# Nanobody design against a Microvirga TonB-like protein

The site on this TonB-like protein from Microvirga mixes two kinds of chemistry. Its helices present small cysteine and alanine side chains close to charged aspartates and arginine, while neighboring loops offer polar groups and exposed backbone. A binder has to cover the nonpolar surface while accommodating the charges and hydrogen-bonding groups around it.

The target sequence is: MKQLAFGLTAVLLASTAAVAQQAPVGPPVNTLQEMGTALWSCWTPPPDTQNFQVTIRFSLKRSGEVLGKPMITYSTFNGTDEEQRIIMDRILASLDACTPVNLTPALGGAVAGRMLIMTFTSPSTKA

The starting nanobody is: DVQLQASGGGSVQAGGSLRLSCVASQNISRFLVLGWYRQVPGSQRERVALILDDRTMYAGSVEGRFTISRDNAKNSIYLQMNNLKPEDSAVYYCRASTSTSYWGQGTQVTVSS

A model of the two together, with the target as the first chain:
């Protein structure tokens, strides 16, 4: 007995439960200046630290997520190792809090994988 | 490891209020970022409200209606939600982070018209 039935087999591929993906943060940005403003909006300098500038080089995915590991390229900070770690932790937390950046499709395509530079500063006068 | 327990969700009519709570297993004063996020099925999780050290930030769609707060003595983070709309229906997740993020299990908010 020969069966020539074409059964439509719905292959239910079990979707792997991906780690929850975050929606882009804030309103759409379409220029590098708007992107910078969006990213700096989460910057909160550590209290009671001396004046400093720290420059970070990093990249974004087209989605606005950070791509890879940010690198320090310049720093004026001369404090203790503990103070340096606190500054770096705050920079990383600030990037995490304001990413994924809500890039328009045009800006996302233009910046994806590109090396970006941001400078994080203490306020010049602290109350 | 940090554990976050979210609660306070439920069903309310449009225009109503709810207060969400999130209790941490460790001292929340150590976290630089505290927040509430929400997600509807089939969509990405979106940021609703954030405490960055001594500043607060809100999504435009909830500004003026929602208030995030913290109580360090109780290791708790709160979201007061007023004038609720059907569009606010979602699972709400609390977050605490430094270089690593910790998430609550979520609490369902349902707003009926």
């Amino acid at each position: 007995m020969k069966q020539l039935a074409f059964g439509l087999t719905a292959v239910l591929l079990a979707s792997t439960a991906a780690v929850a993906q975050q929606a882009p943060v804030g309103p759409p940005v379409n220029t590098l200046q708007e992107m910078g403003t969006a990213l700096w909006s989460c910057w909160t300098p550590p209290p009671d630290t001396q004046n400093f500038q720290v420059t970070i080089r990093f990249s974004l995915k087209r989605s606005g997520e950070v791509l890879g590991k940010p690198m320090i390229t310049y720093s004026t900070f001369n404090g203790t190792d503990e103070e340096q770690r606190i500054i770096m932790d705050r920079i990383l937390a600030s990037l995490d809090a304001c990413t994924p950046v809500n890039l328009t499709p045009a800006l996302g395509g233009a910046v994806a994988g590109r090396m970006l530079i941001m400078t994080f500063t203490s306020p010049s006068t602290k109350a | 490891d940090v554990q976050l327990q979210a609660s306070g969700g439920g069903s309310v009519q449009a225009g109503g209020s709810l207060r969400l709570s999130c209790v941490a297993s460790q001292n929340i004063s150590r976290f630089l970022v505290l927040g509430w996020y929400r997600q509807v099925p089939g969509s990405q999780r979106e940021r609703v409200a954030l405490i960055l050290d001594d500043r607060t930030m809100y999504a435009g769609s909830v500004e003026g209606r929602f208030t995030i707060s913290r109580d360090n003595a109780k290791n708790s983070i709160y979201l007061q939600m007023n004038n609720l709309k059907p569009e606010d229906s979602a699972v709400y997740y609390c977050r605490a982070s430094t270089s690593t993020s910790y998430w609550g299990q979520g609490t369902q908010v349902t707003v009926s018209s």

Residues are numbered sequentially along each chain, without an antibody numbering scheme. All structures and binding outcomes here come from computation, and none is measured. Each variant is built on the running best and compared with it, beginning with the starting nanobody.

Variant 1. Asp53Glu in CDR2 is combined with Arg95Ser in CDR3. The binder's Asp53 lies against target Thr44 and forms a salt bridge with target Arg90, while its Arg95 pairs with target Asp96. The double variant shows greatly reduced predicted binding and is dropped. No reliable binding pose emerges, so the new contacts are unknown. Both charge pairs are disturbed, one by lengthening and one by removal, and this variant alone cannot apportion the loss.

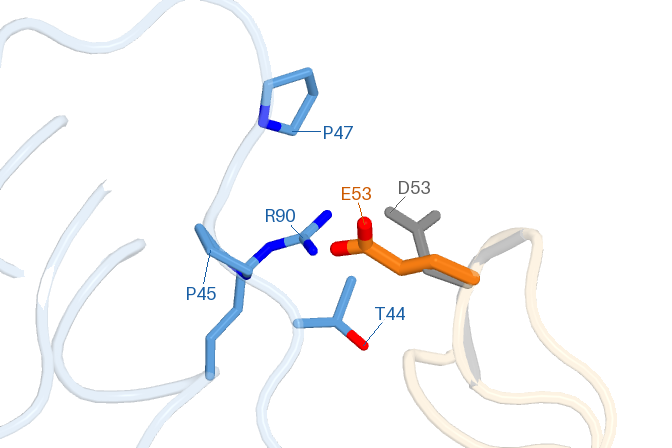
Asp53Glu, overlaid on the earlier design's pose near target Thr44, Pro45, Pro47 and Arg90, with the old side chain gray, the new one orange and target residues blue. In every panel, a dashed line is a polar contact in that particular model; the discussion ignores those that don't recur across predictions.

Variant 2. Asp53Gly removes the binder side chain that meets target Thr44 and Arg90. Modeling suggests that the binder retains about the same affinity, and the running best keeps Asp53. The glycine makes no lasting contact with the target. The salt bridge therefore seems to add little, perhaps because its attraction only just repays the cost of drawing two charges out of water.

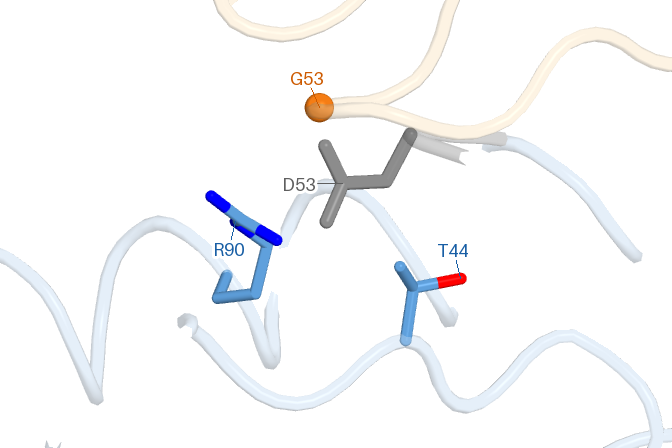
Asp53Gly with target Thr44 and Arg90.

Variant 3. Leu32Gln replaces a CDR1 leucine that rests on Arg90 and Ala93 of a target helix. The replacement is predicted to be affinity-reducing and is not kept. The model cannot place this binder with confidence. A polar amide is probably a poorer cover than leucine for the alanine methyl group and the hydrocarbon stem of the arginine.

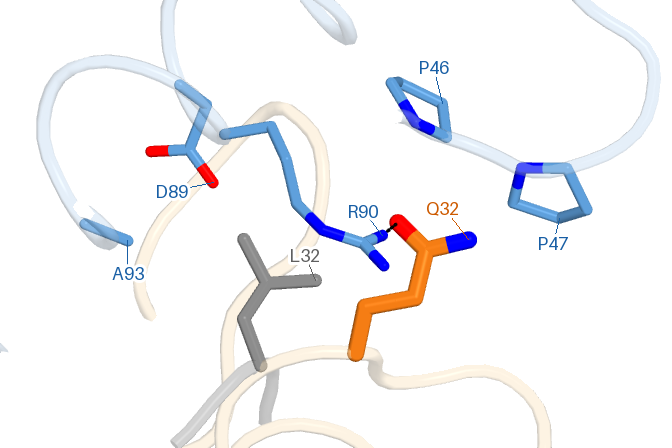
Leu32Gln with target Pro46, Pro47, Asp89, Arg90 and Ala93.

Variant 4. Asp53Glu, now on its own, lengthens the binder's acidic side chain beside target Thr44 and Arg90. In this binder it is predicted to impair binding, and it is discarded. The pose is again uncertain. Since glycine is tolerated, the trouble is more likely a longer acid that fits badly than a lost salt bridge. The milder loss than in variant 1 hints that the binder's Arg95 also contributes.

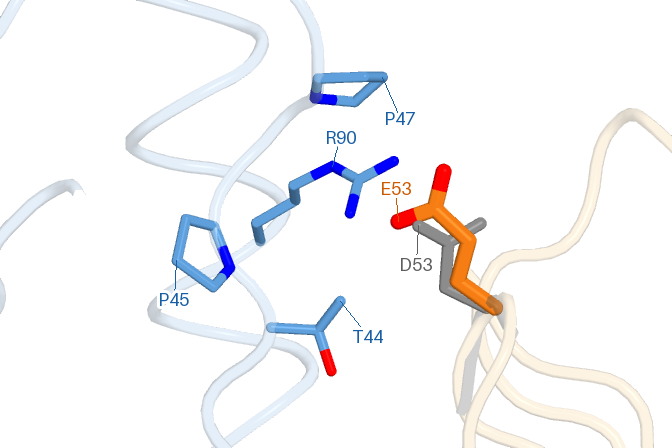
Asp53Glu, overlaid on the earlier design's pose near target Thr44, Pro45, Pro47 and Arg90.

Variant 5. Leu52Asn changes the CDR2 residue that sits against target Cys42. Here the replacement sharply lowers predicted binding, so Leu52 stays. No dependable pose is found. Asparagine branches as leucine does but is polar, which suggests that the surface around this cysteine needs a hydrophobic partner.

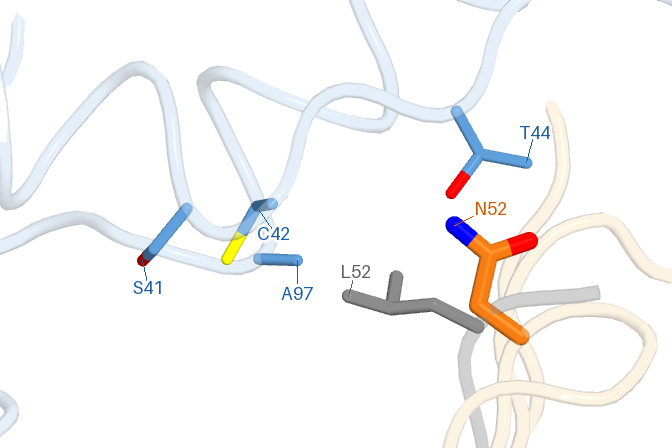
Leu52Asn, overlaid on the earlier design's pose near target Ser41, Cys42, Thr44 and Ala97.

Variant 6. Ser101Leu replaces a CDR3 serine that hydrogen-bonds to target Asp96. The variant shows improved predicted binding and becomes the running best. The leucine gives up the hydrogen bond and only grazes target Gln22 and Asp96. Such light contacts do not explain the gain, though the serine's bond is evidently dispensable.

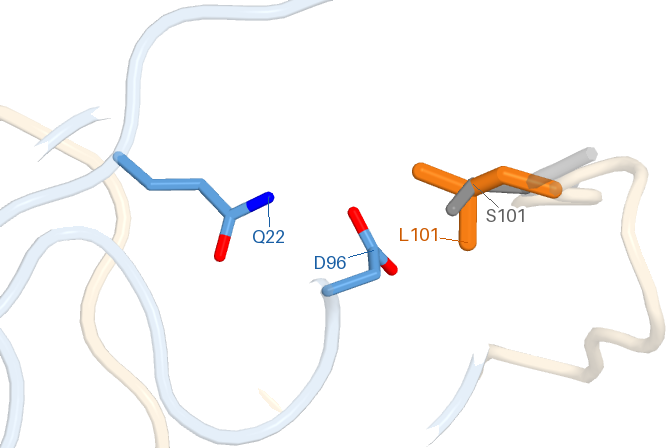
Ser101Leu with target Gln22 and Asp96.

Variant 7. Ser99Lys puts a long, positive side chain at a CDR3 position that lightly brushes target Asp89. Modeling suggests that the binder loses affinity, and Ser99 is retained. The lysine ends up near target Arg85, so repulsion is a likely cause. Elsewhere, binder Arg45, Leu52 and Ser97 gain contacts with target Val19, Ala93 and Asp96, respectively, while binder Val33 loses target Ala97. A nearby acid does not guarantee a home for lysine when an arginine is also within reach.

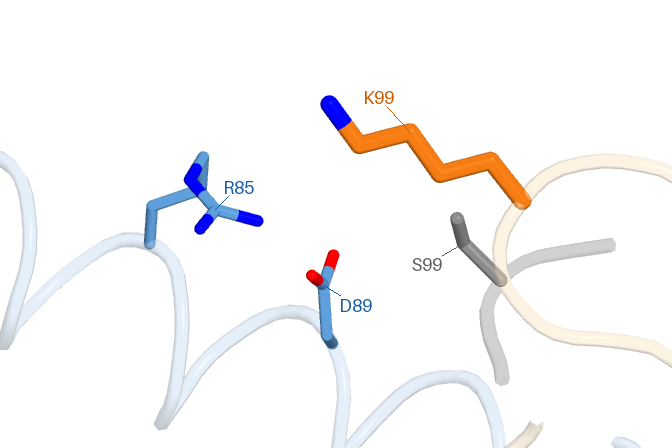
Ser99Lys with target Arg85 and Asp89.

Variant 8. Leu52Ile swaps the binder's leucine on target Cys42 for its isomer. The replacement is predicted to be roughly affinity-neutral and is not carried forward. Isoleucine still lies against Cys42. In this background, preserving size and hydrophobicity appears to be enough.

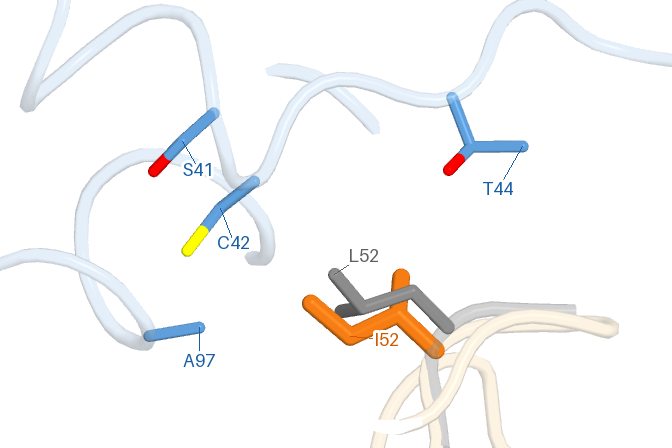
Leu52Ile with target Ser41, Cys42, Thr44 and Ala97.

Variant 9. Leu32Asp is combined with Leu52Thr. In the running best, Leu32 covers target Asp89, Arg90 and Ala93, and Leu52 covers target Cys42. Together the replacements are predicted to impair binding severely, and neither is kept. The complex has no well-defined pose. Two hydrophobic contacts are probably weakened at once, and the new aspartate could be repelled by target Asp89, but the individual effects cannot be separated here.

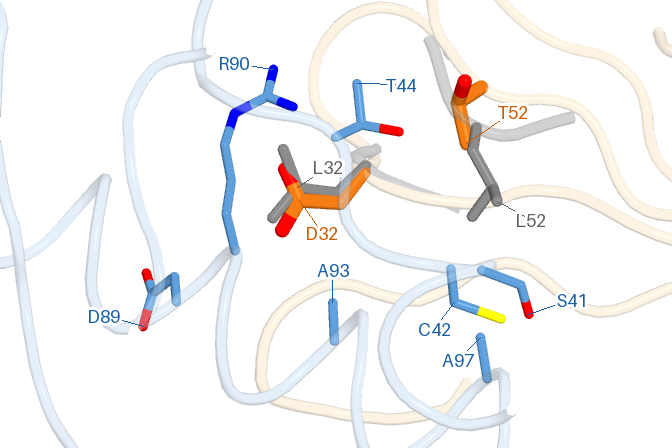
Leu32Asp and Leu52Thr, overlaid on the earlier design's pose near target Ser41, Cys42, Thr44, Asp89, Arg90, Ala93 and Ala97.

Variant 10. Leu32Tyr is combined with Met57Lys. The binder's Leu32 rests on target Asp89, Arg90 and Ala93, and its Met57, in CDR2, rests on target Cys42. Here the pair greatly raises predicted binding, and both join Ser101Leu in the running best. Tyrosine meets the same three helix residues and lysine still touches Cys42, while binder Gln44 and Leu101 pick up packing against target Gln21 and Asp96, respectively. The aromatic ring may cover the helix more fully, and lysine's hydrocarbon stem may stand in for methionine. Neither replacement is tested alone, so the credit belongs to the pair.

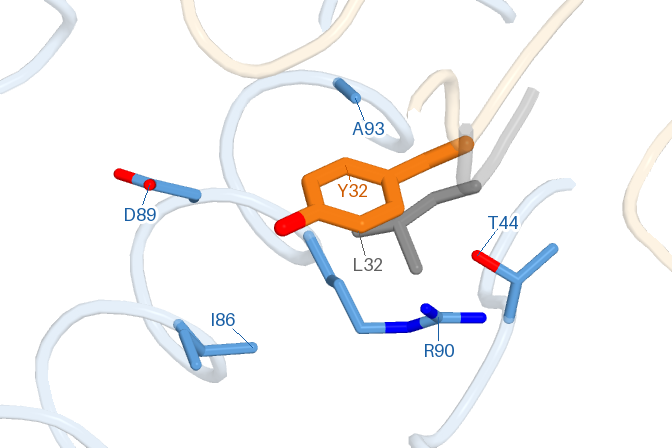
Leu32Tyr with target Thr44, Ile86, Asp89, Arg90 and Ala93.

Variant 11. Leu50Phe enlarges a CDR2 residue that only skims target Cys42 and Ala97. The variant shows much weaker predicted binding and is dropped. It yields no trustworthy pose. The light contact of leucine need not mean there is spare room, and a rigid ring may crowd the target or the binder's own neighboring side chains.

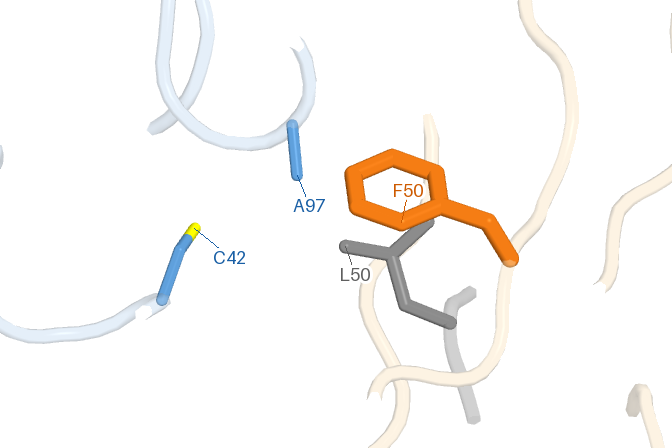
Leu50Phe with target Cys42 and Ala97.

Variant 12. Leu52Thr, this time alone, shortens the binder side chain that now contacts target Cys42 and Thr44. Modeling suggests a large loss of affinity, so the running best stands. The binder's placement is unresolved. Threonine branches at the same carbon as the isoleucine tolerated in variant 8, but it is smaller and carries a hydroxyl. Together with the asparagine result, this points to a need for hydrophobic bulk.

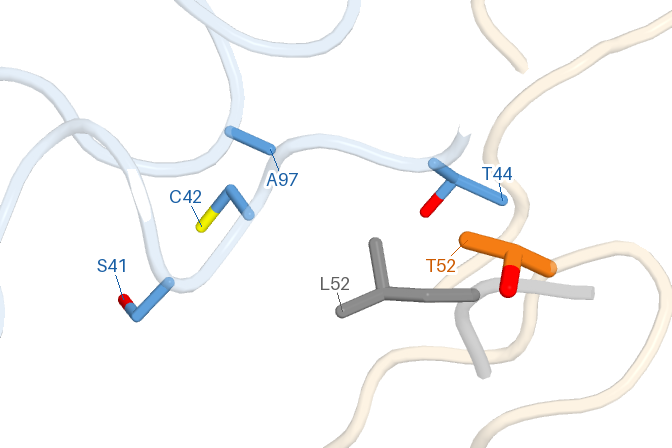
Leu52Thr with target Ser41, Cys42, Thr44 and Ala97.

Variant 13. Asp53Gly returns in a binder that now carries Tyr32, Lys57 and Leu101, where Asp53 still pairs with target Arg90. The replacement is predicted to be affinity-enhancing and enters the running best. Glycine itself has no stable target contact, but neighboring Leu52 gains a backbone hydrogen bond with target Thr44, and binder Tyr32 loses its packing on target Ala93. Glycine's flexibility may let CDR2 settle closer to the target. The contrast with variant 2 shows that a replacement's value can depend on the rest of the binder.

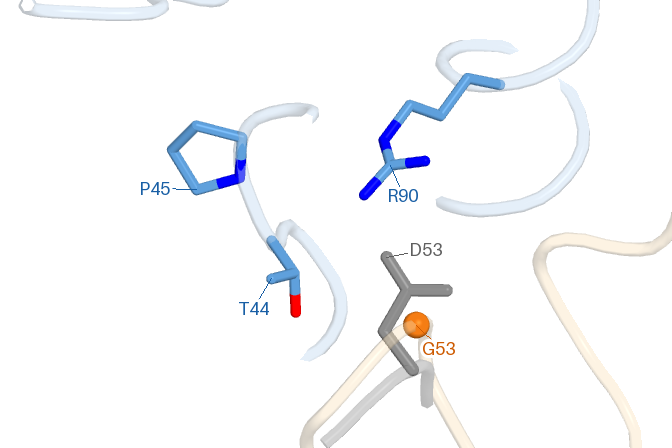
Asp53Gly with target Thr44, Pro45 and Arg90.

Variant 14. Leu52Ile is combined with Thr98Glu in CDR3. The binder's Leu52 touches target Cys42 and makes the backbone bond with Thr44, while its Thr98 lies at the fringe of target Asp89 and Ala93. In this binder the pair is predicted to impair binding strongly, and it is discarded. Isoleucine keeps the Cys42 contact but loses the hydrogen bond, and glutamate brings negative charge close to Asp89, although Tyr32 regains target Ala93. Either the lost bond or the repulsion could contribute.

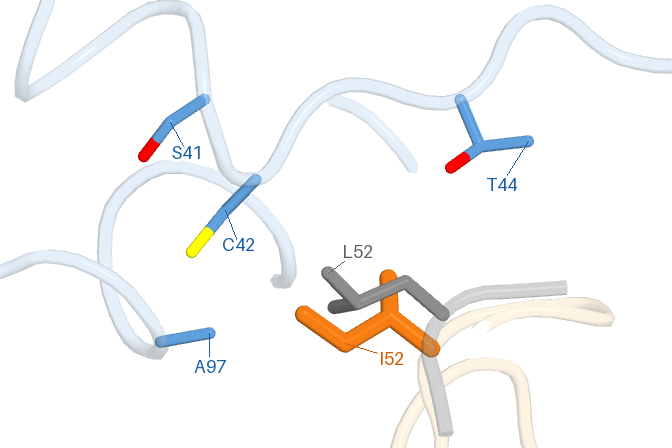
Leu52Ile with target Ser41, Cys42, Thr44 and Ala97.

Variant 15. Arg30Ser removes a charged CDR1 side chain that has no persistent contact with the target. Here the replacement keeps predicted binding about steady, and Arg30 remains. Serine makes no lasting contact either, as fits a position outside the interface.

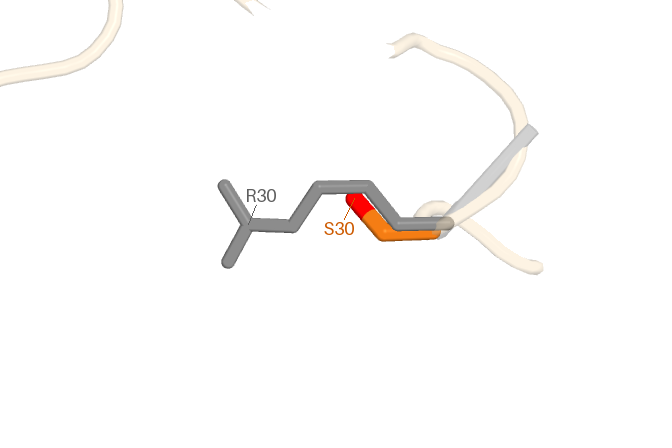
Arg30Ser, with no target residue near enough to be drawn.

Variant 16. Leu52Ile is made alone, at the binder residue that holds both target Cys42 and the backbone bond with Thr44. The variant shows greatly reduced predicted binding and is not kept. Isoleucine again preserves the packing and loses the bond. Its branch next to the main chain may hinder the loop shape available with Gly53, which would explain why it is tolerated in variant 8, before that bond exists. This replacement could also account for the loss in variant 14, leaving the effect of Thr98Glu uncertain.

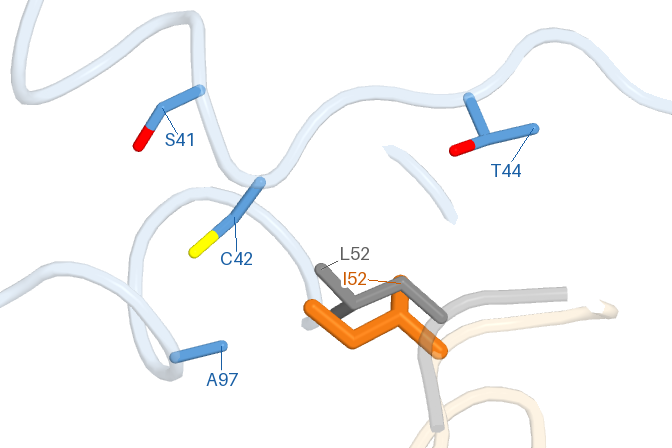
Leu52Ile with target Ser41, Cys42, Thr44 and Ala97.

The overall best is variant 13, which carries Leu32Tyr, Asp53Gly, Met57Lys and Ser101Leu. It has a confidently modeled interface and far better predicted binding than the starting nanobody.

Its sequence is: DVQLQASGGGSVQAGGSLRLSCVASQNISRFYVLGWYRQVPGSQRERVALILGDRTKYAGSVEGRFTISRDNAKNSIYLQMNNLKPEDSAVYYCRASTSTLYWGQGTQVTVSS

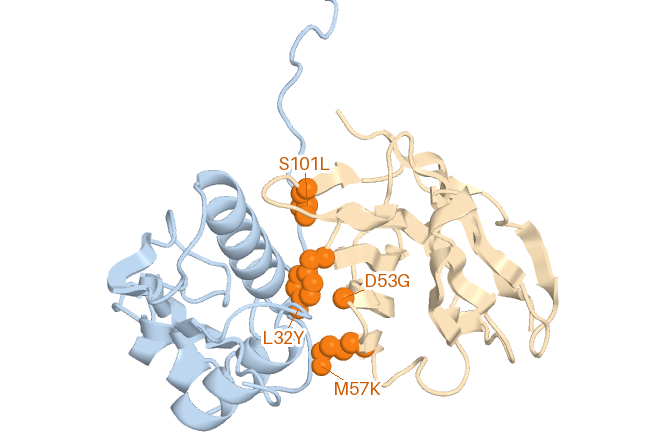
The whole final complex, with the target pale blue, the binder pale orange and side chains that differ from the start shown as orange spheres.

The predictions favor a binder that covers the target's nonpolar surface with well-fitted side chains and hydrogen-bonds to the backbone around it. At position 32, they favor a large side chain with a nonpolar face. In the final model, Tyr32 lies against target Thr44, Arg90 and Ser94 and bonds to the backbone of Cys42 and Thr44, while binder Val33 covers target Ala93 and Ala97. In CDR2, the preference is for leucine at 52, on target Cys42, with glycine beside it. Binder Lys57, adopted together with Tyr32, touches Cys42 and bonds to target Ser41, and binder Arg55 bonds to Thr44 and the Ser41 backbone.

In CDR3, the favored design keeps Arg95 paired with target Asp96 and Ser99 bonded to target Asp89, with leucine at 101. The framework also takes part, although no variant tests it. Binder Tyr37, Gln44 and Arg45 hold the target loop from Gln21 to Ala23, with Arg45 pairing backbone to backbone, and binder Arg47 reaches target Val25 and the Ala97 backbone.

The predictions argue against glutamine at 32, phenylalanine at 50, small polar residues at 52, glutamate at 53 and lysine at 99, near target Arg85. Acids at 32 or 98, near target Asp89, are suspect but untested alone. Once Gly53 and the backbone bond with target Thr44 are in place, even isoleucine at 52 is best avoided.